Scientist: The target is aminodeoxychorismate/anthranilate synthase component II from Algoriphagus, possibly a single domain of it. Its sequence is:
MGLLLLDHQDSFTYNLAELITEVTSFPLQIISSSSWQPAFLEDIRGVILSPGPMRPKDHPGLFPCIEACAEKNIPLLGVCLGHQGIGEYFGASLIQLPQVIHGRKKSIEVQPSDELFAGLPTLLEVGLYHSWMLEKDTLPEVLEIIGISAENEIMAIRHREKPIFGIQFHPESFLTPQGAQVMSNFISLCP
The starting binder, a 64-residue miniprotein, is:
DPDDEPVVISLRRREDGRVINVVAPPEEAHRALYIRGFLVVSAERHPLGEAVETVLRRLRAAAQ

In silico complex, binder last:
């Protein structure tokens, strides 16, 4: 049984695959979102959704993968685009930033009692590389904010009942020094 | 369409021999060459008419 990384054709996220292989010896299967099929979840202990260009709706495999993980109660982590896809799947809206963030370091406040941030300080430095974010006023009750910026921007979410998490920041970025621990915490939830 | 069927690419990390697999359409497959620290050790096109399940079995077997 291994991990599945759903790849949204973003060459800058190959560091995400590298990060995963550095924090765990679990087998890793990288599947292009355009090649998505439900059978890929057989013998999968956890799923990571990569960053990617454009919006979640532009990636045909993304919502079907999220749905299948939710139905099968498979641990799921969405990164950047994947985080946005999880939010939208459950009913949140996206808002476009006035300017694209091309690698900016920001301090965010996280919930250290949450499994995703176990052993981490309340304030984390993170790398941001996005032009869209979840609109806070549209977040459905089923999702909980577990990370937020000083400007009240959603930086991390979880499903209240299922092992489903999203992070707007890039754990694979050199601007995110604690990124390996965040990924390791998620993987520890994958049975 | 056989030309649109995904390819299965197996890669081995130079440092420790760890194997990972990538499943992607042919036009995306070259991206696997840029995963740092890994070398492509095989690339197979999906045979004509084979079901997605057969591609998945190959991916799982190569990951073991």
């Amino acid at each position: 049984m291994g991990l599945l990384l759903l790849d949204h054709q973003d060459s800058f996220t190959y560091n995400l695959a590298e990060l995963i292989t550095e924090v765990t010896s679990f087998p890793l299967q990288i599947i292009s979102s355009s090649s998505w099929q439900p059978a890929f979840l057989e013998d999968i202990r956890g799923v990571i959704l990569s960053p990617g260009p454009m919006r979640p709706k532009d990636h045909p495999g993304l919502f079907p993968c999220i749905e299948a993980c939710a139905e099968k109660n498979i641990p799921l982590l969405g990164v950047c685009l994947g985080h946005q896809g999880i939010g939208e799947y459950f009913g949140a809206s996206l808002i476009q930033l006035p300017q694209v963030i091309h690698g900016r370091k920001k301090s965010i406040e996280v919930q250290p009692s949450d499994e995703l941030f176990a052993g981490l300080p309340t304030l984390l430095e993170v790398g941001l590389y996005h032009s869209w974010m979840l609109e806070k006023d549209t977040l459905p009750e089923v999702l909980e904010i577990i990370g937020i910026s000083a400007e009240n921007e959603i930086m991390a979410i979880r499903h209240r009942e299922k092992p489903i998490f999203g992070i707007q920041f890039h754990p694979e970025s050199f601007l995110t020094p604690q990124g390996a621990q965040v990924m390791s915490n998620f993987i520890s939830l994958c049975p | 369409d056989p030309d649109d069927e995904p390819v299965v690419i197996s890669l081995r990390r130079r440092e420790d021999g760890r194997v990972i697999n990538v499943v992607a359409p042919p036009e995306e497959a070259h991206r696997a060459l840029y995963i740092r620290g890994f070398l492509v050790v095989s690339a197979e096109r999906h045979p004509l008419g084979e079901a997605v399940e057969t591609v998945l079995r190959r991916l799982r077997a190569a990951a073991q």

Colleague: Everything here, structures and outcomes alike, is computed: each effect is read from how a structure prediction model rates the interface, and no experiment has confirmed any of it.

Scientist: The first candidate carries two mutations, Arg18→Leu on the binder's second strand and Arg60→Ala on its first helix. Should I expect them to boost binding?

Colleague: No, expect a steep decline; the starting design remains the best design so far. Binder Arg18 hydrogen-bonds to the target's backbone at Thr21, Thr24 and Phe26, and Arg60 forms a salt bridge with target Asp43. Leucine and alanine can do neither, which probably hurts, though the pair can't be separated. The model doesn't settle on a reliable placement for this variant, so there are no new contacts to read.

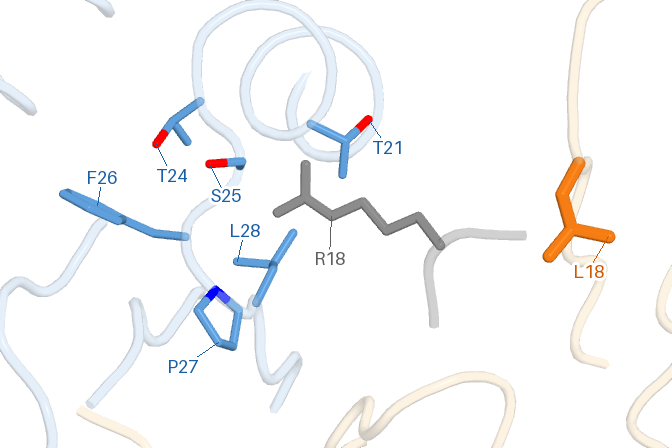
Arg18→Leu, with the old side chain gray, the new one orange and target residues including Thr21, Thr24 and Phe26 blue, the variant laid onto the earlier design's pose. Only one of the repeated predictions is pictured each time, with dashes for its possible hydrogen bonds; some don't hold up in repeat predictions, and the text doesn't count them.

Scientist: Next is Ala24→Leu, at the end of the second strand. Does it weaken the interaction between the binder and the target?

Colleague: Yes, it is predicted to weaken it greatly, so the best design so far is unchanged. Ala24 only grazes target Ser32 and Ser35, and the leucine variant has no trustworthy pose. The contacts don't explain so large a drop.

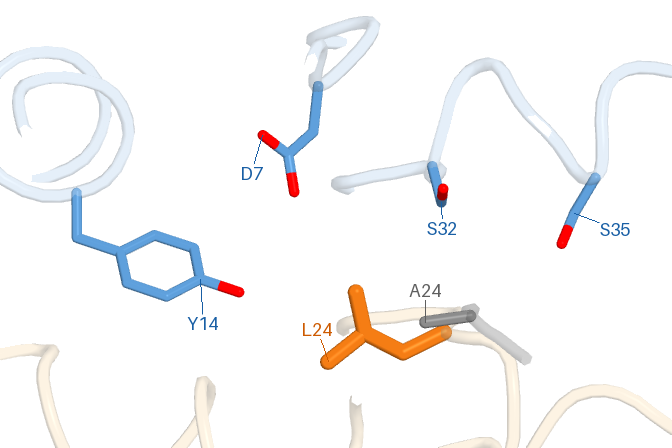
Ala24→Leu, with target residues Asp7, Tyr14, Ser32 and Ser35.

Scientist: Now Glu28→Lys, in the loop after that strand. Is this variant a poorer binder of the target than the best design so far?

Colleague: Yes, a poorer binder by prediction, and it is set aside. Glu28 hydrogen-bonds to Gln9, Ser32 and Ser34 of the target and rests against Gln9. Lysine swaps the negative charge for a positive one, and my inference is that it can't replace that set of hydrogen bonds. The model is unsure where the variant sits, so its own contacts stay unknown.

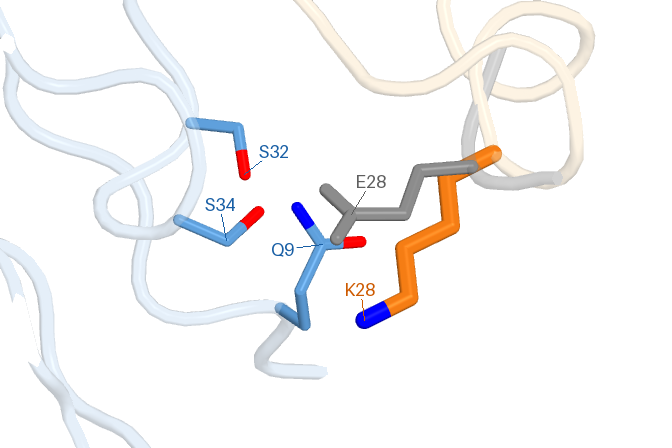
Glu28→Lys, with target residues Gln9, Ser32 and Ser34.

Scientist: The next candidate pairs Arg18→Gln with Val23→Lys, both on the second strand. Should I expect a boost?

Colleague: No, expect a large decline; the best design so far stands. Glutamine is polar but shorter than arginine and uncharged, so it may not keep Arg18's hydrogen bonds to the target backbone. Val23 lies against target Ile31 and Phe40, a greasy spot where lysine brings a charge. Either change could be responsible, and again no dependable pose emerges.

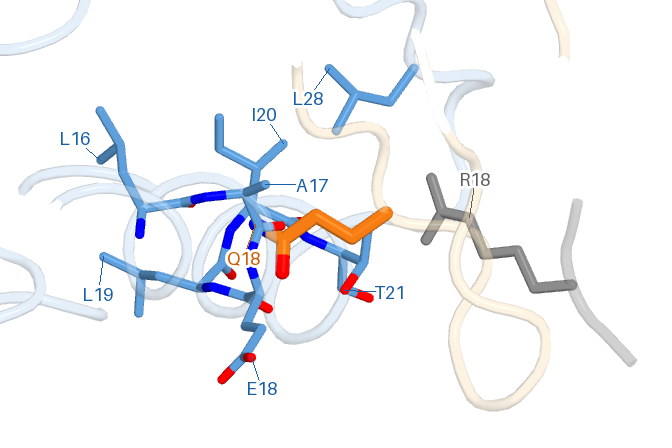
Arg18→Gln, laid onto the earlier design's pose, with target residues including Glu18, Thr21 and Leu28.

Scientist: What about Pro25→Arg in the loop together with Glu53→Met on the first helix? Do they weaken the interaction?

Colleague: Yes, the model expects a weaker interaction, and the candidate is dropped. Pro25 lightly brushes target Ser32, Ser34 and Ser35, while Glu53 has no lasting contact with the target. With so little to lose at either position and no clear pose for the variant, the contacts give no reason for the result.

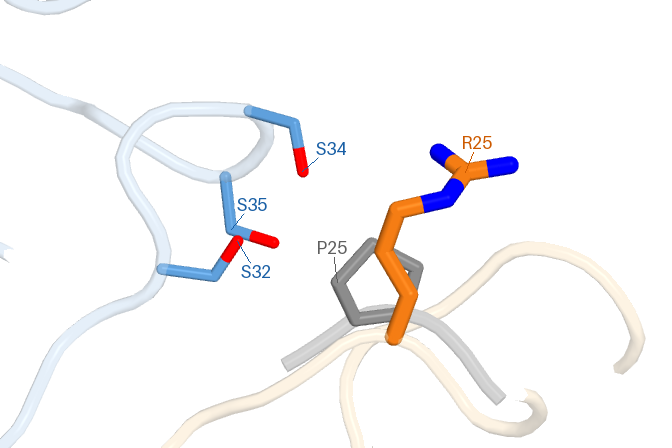
Pro25→Arg, with target residues Ser32, Ser34 and Ser35.

Scientist: Then a single mutation, Asn21→Thr, in the middle of the second strand. Is it a poorer binder than the best design so far?

Colleague: No, it is predicted to be a much better one, and it becomes the best design so far. Residue 21 pairs backbone to backbone with target Ile30; as threonine it keeps that pairing and adds one with Leu28. On the helix, Val52 now meets target Ala39, Val55 meets Phe40 and Leu56 meets Glu42. A likely reason is that threonine suits a strand better than asparagine does.

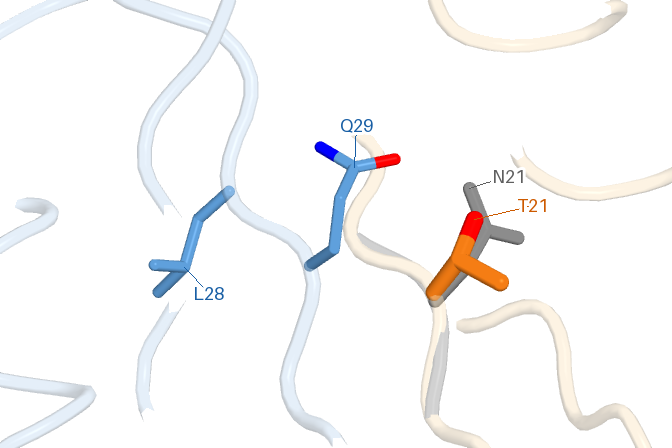
Asn21→Thr, with target residues Leu28 and Gln29.

Scientist: Building on that, the next candidate has Leu48→Ile and Val52→Gly, both on the first helix. Should I expect a boost?

Colleague: No, expect a large decline; the threonine design remains the best so far. Leu48 sits against target Gln37 and Phe40, and isoleucine keeps only Gln37. Val52 covers Gln37, Ala39 and Phe40, and glycine, with no side chain, covers nothing. Val55 also loses Gln29 and Phe40, and Leu56 loses Glu42. The lost greasy contact probably matters, but the two mutations can't be told apart.

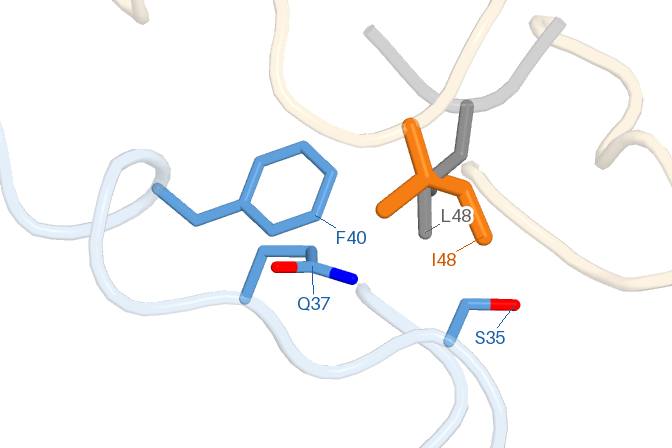
Leu48→Ile, with target residues Ser35, Gln37 and Phe40.

Scientist: Here position 24 comes up again, as Ala24→Met, alongside Leu33→Pro in the loop. Do these weaken the interaction?

Colleague: No, the interaction is predicted to tighten, and this is the new best design so far. Met24 still only skims Ser32 and Ser35, now with Tyr14 of the target as well. Pro33 rests on Tyr14, where Leu33 has no steady contact. Elsewhere, Ile20 gains Ile30, Pro25 gains Ser34 and Ile35 gains Ala17, while three hydrogen bonds go: Arg13 to target Thr21, binder Thr21 to Leu28, and the backbone of Arg36 to Glu18. The added nonpolar contact may outweigh them, but the credit belongs to the pair.

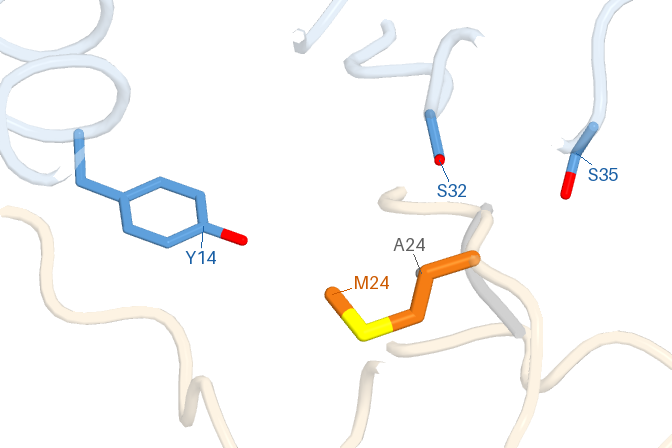
Ala24→Met, with target residues Tyr14, Ser32 and Ser35.

Scientist: Next, Leu56→Phe and Arg60→Ala, both on the first helix. Is this a poorer binder than the best design so far?

Colleague: Yes, a poorer binder by prediction, so it isn't carried forward. Phe56 keeps Leu56's contact with target Glu42 and adds Ala39 and Phe40, and Arg36 regains its backbone hydrogen bond to Glu18. Against that, Ala60 gives up the salt bridge with Asp43. Losing that charge pair is the likeliest cost, though the phenylalanine can't be cleared.

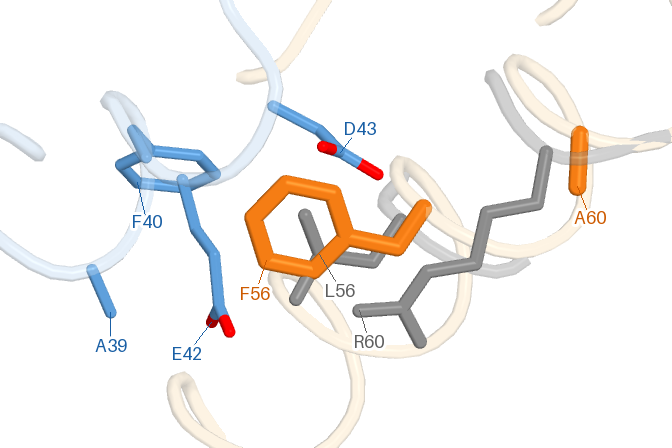
Leu56→Phe and Arg60→Ala, with target residues Ala39, Phe40, Glu42 and Asp43.

Scientist: Val19→Glu, then, on the second strand. Should I expect it to boost binding?

Colleague: No, expect essentially no change, and the best design so far keeps its place. Val19 makes only marginal contact with target Leu28, and so does Glu19. With so little touching the target, even a switch from greasy to charged seems to matter little.

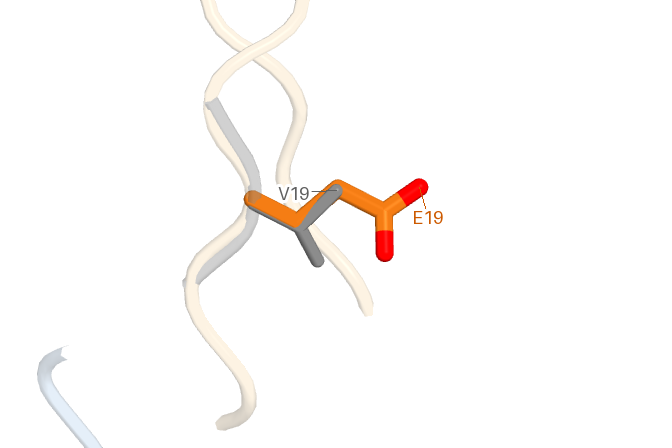
Val19→Glu, with no target residue close enough to be drawn.

Scientist: Now Pro2→Arg, near the start of the chain, with Arg18→Leu. Do they weaken the interaction?

Colleague: Yes, a much weaker interaction is predicted, and the best design so far holds. Pro2 has no steady contact with the target. Arg18 still hydrogen-bonds to the backbone at Thr21, Thr24 and Phe26, and leucine can't do that. I suspect position 18, but this candidate alone doesn't prove it, and its pose is unreliable.

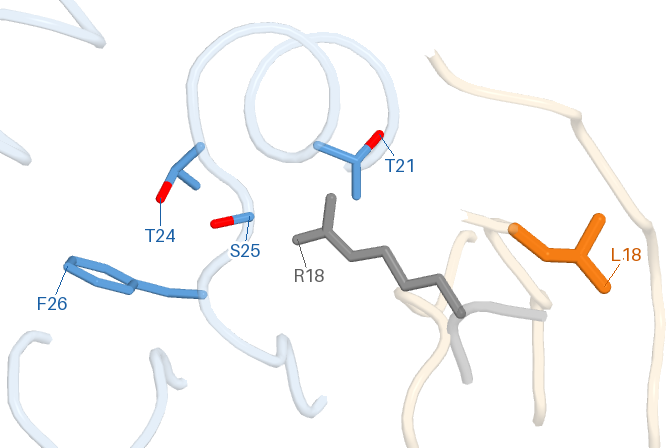
Arg18→Leu, with target residues Thr21, Thr24, Ser25 and Phe26.

Scientist: Pro2→Arg appears once more, this time with Val19→Glu. Is that variant a poorer binder than the best design so far?

Colleague: No, the model rates it about equal, so nothing new is carried forward. Arg2 finds no steady partner on the target, Glu19 stays at the margin near Leu28, and Val52 picks up Gln37. Since Pro2→Arg looks harmless here, the previous candidate's fall points more firmly to Arg18→Leu.

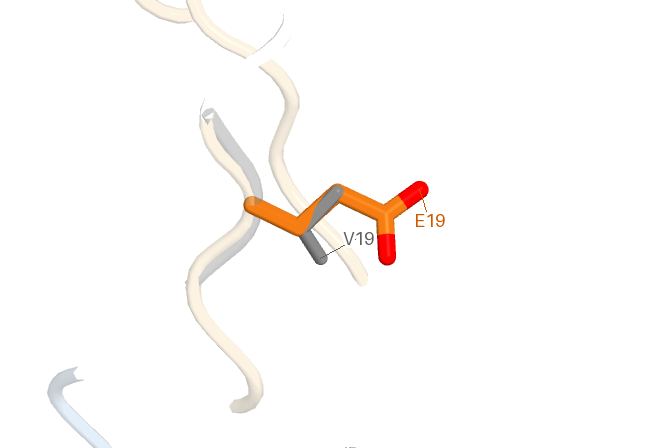
Val19→Glu, with no target residue close enough to be drawn.

Scientist: Another pair: Ile20→Gln on the second strand and Ala62→Ile near the end of the helix. Should I expect a boost?

Colleague: No, expect a large decline; the best design so far is kept. Ile20 lies against target Leu28 and Ile30, and Ala62 against Pro27. Glutamine puts a polar group on a greasy patch, and isoleucine adds bulk beside the proline. Either may be at fault, and the model offers no firm pose to decide between them.

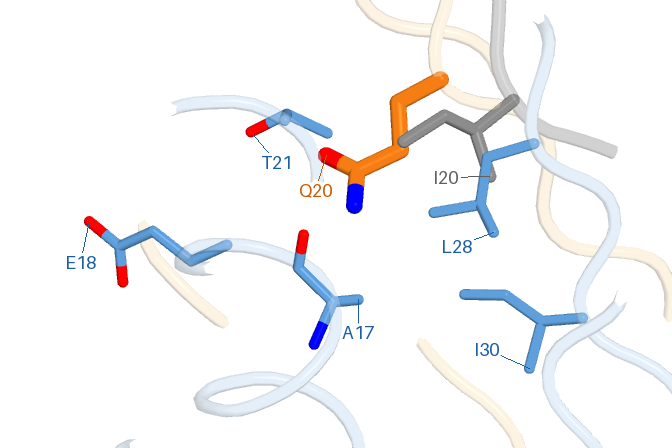
Ile20→Gln, laid onto the earlier design's pose, with target residues including Thr21, Leu28 and Ile30.

Scientist: And Leu11→Pro, on the first strand? Does it weaken the interaction?

Colleague: Yes, by a wide margin in the prediction, so it is rejected. Residue 11 has no steady target contact before or after. Binder Thr21 regains its pairing with Leu28, but Pro25 loses Ser34, and Ile35 loses Ala17 and Glu18. Proline tends to disrupt strands, so the harm may come through the binder's own fold.

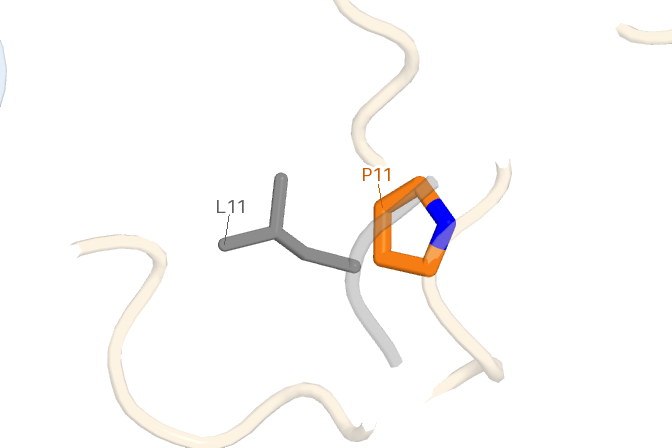
Leu11→Pro, with no target residue close enough to be drawn.

Scientist: Tyr34→Val, in the loop. Is it a poorer binder than the best design so far?

Colleague: No, an equivalent binder by prediction, so the best design so far stays. Tyr34 has only slight contact with target Tyr14. Val34 has much the same, plus a touch of Glu18, and the backbone of Arg36 regains its hydrogen bond to Glu18. The aromatic ring seems to contribute little here.

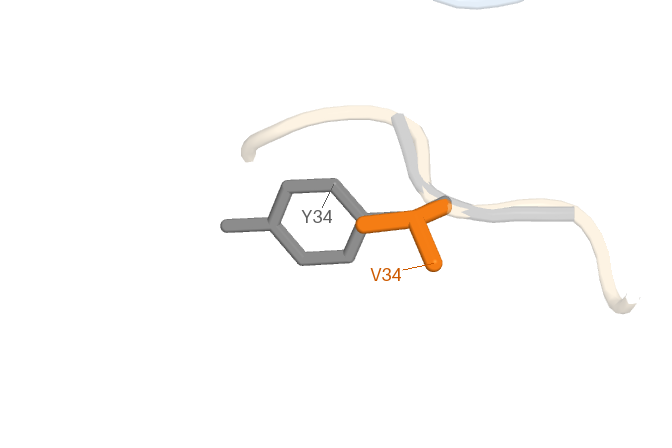
Tyr34→Val, with no target residue close enough to be drawn.

Scientist: Which design comes out on top overall?

Colleague: The one carrying Asn21→Thr, Ala24→Met and Leu33→Pro, predicted to be far better than the start:
DPDDEPVVISLRRREDGRVITVVMPPEEAHRAPYIRGFLVVSAERHPLGEAVETVLRRLRAAAQ

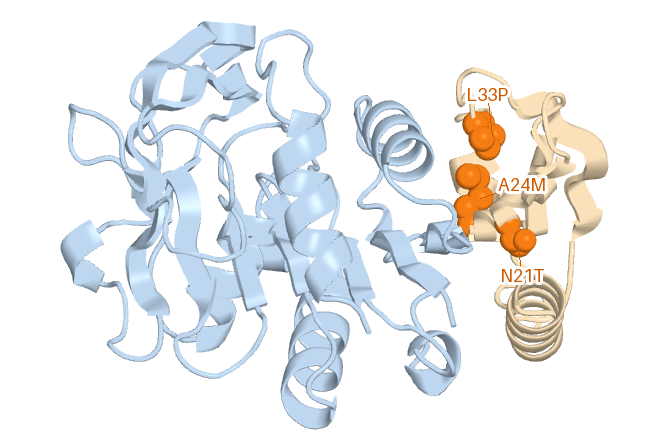
The whole final complex, with the target pale blue, the binder pale orange and the side chains that differ from the start as orange spheres.

Scientist: So what does this target want from a binder?

Colleague: The predictions favor a strand that pairs with the target's Ile30 and Ser32 through residues 21 and 23. Threonine at 21 is the clearest gain, since it was tested alone. Positions 20, 22 and 23 should stay greasy, facing Leu28, Ile30 and Ile31; the candidates with a polar or charged residue at 20 or 23 fall sharply, though each carries a second mutation.

Keep arginine at 18, where it reaches the target's backbone. All three candidates that replace it, with leucine or glutamine, drop far, always alongside another change.

On the helix, Leu48, Val52 and Val55 cover Phe40, with help from Gln37, Ala39 and Gln29, so avoid trimming them. Arg60 should stay to pair with Asp43: both candidates without it do worse, again in company.

Scientist: And the loops?

Colleague: Arg31 pairs with Asp7, and Arg36 with Glu18. Glu28 should stay too: it lies near the like-charged Asp7, yet lysine does worse, so its hydrogen bonds to Gln9, Ser32 and Ser34 seem to count for more. Pro33 and Ile35 suit Tyr14. Position 24 is subtler: leucine fails in the starting design, while methionine belongs to a successful pair, so size alone doesn't decide it.

Avoid proline at 11, even though that residue doesn't touch the target. Positions 2, 19 and 34 look tolerant, which leaves them free for other needs.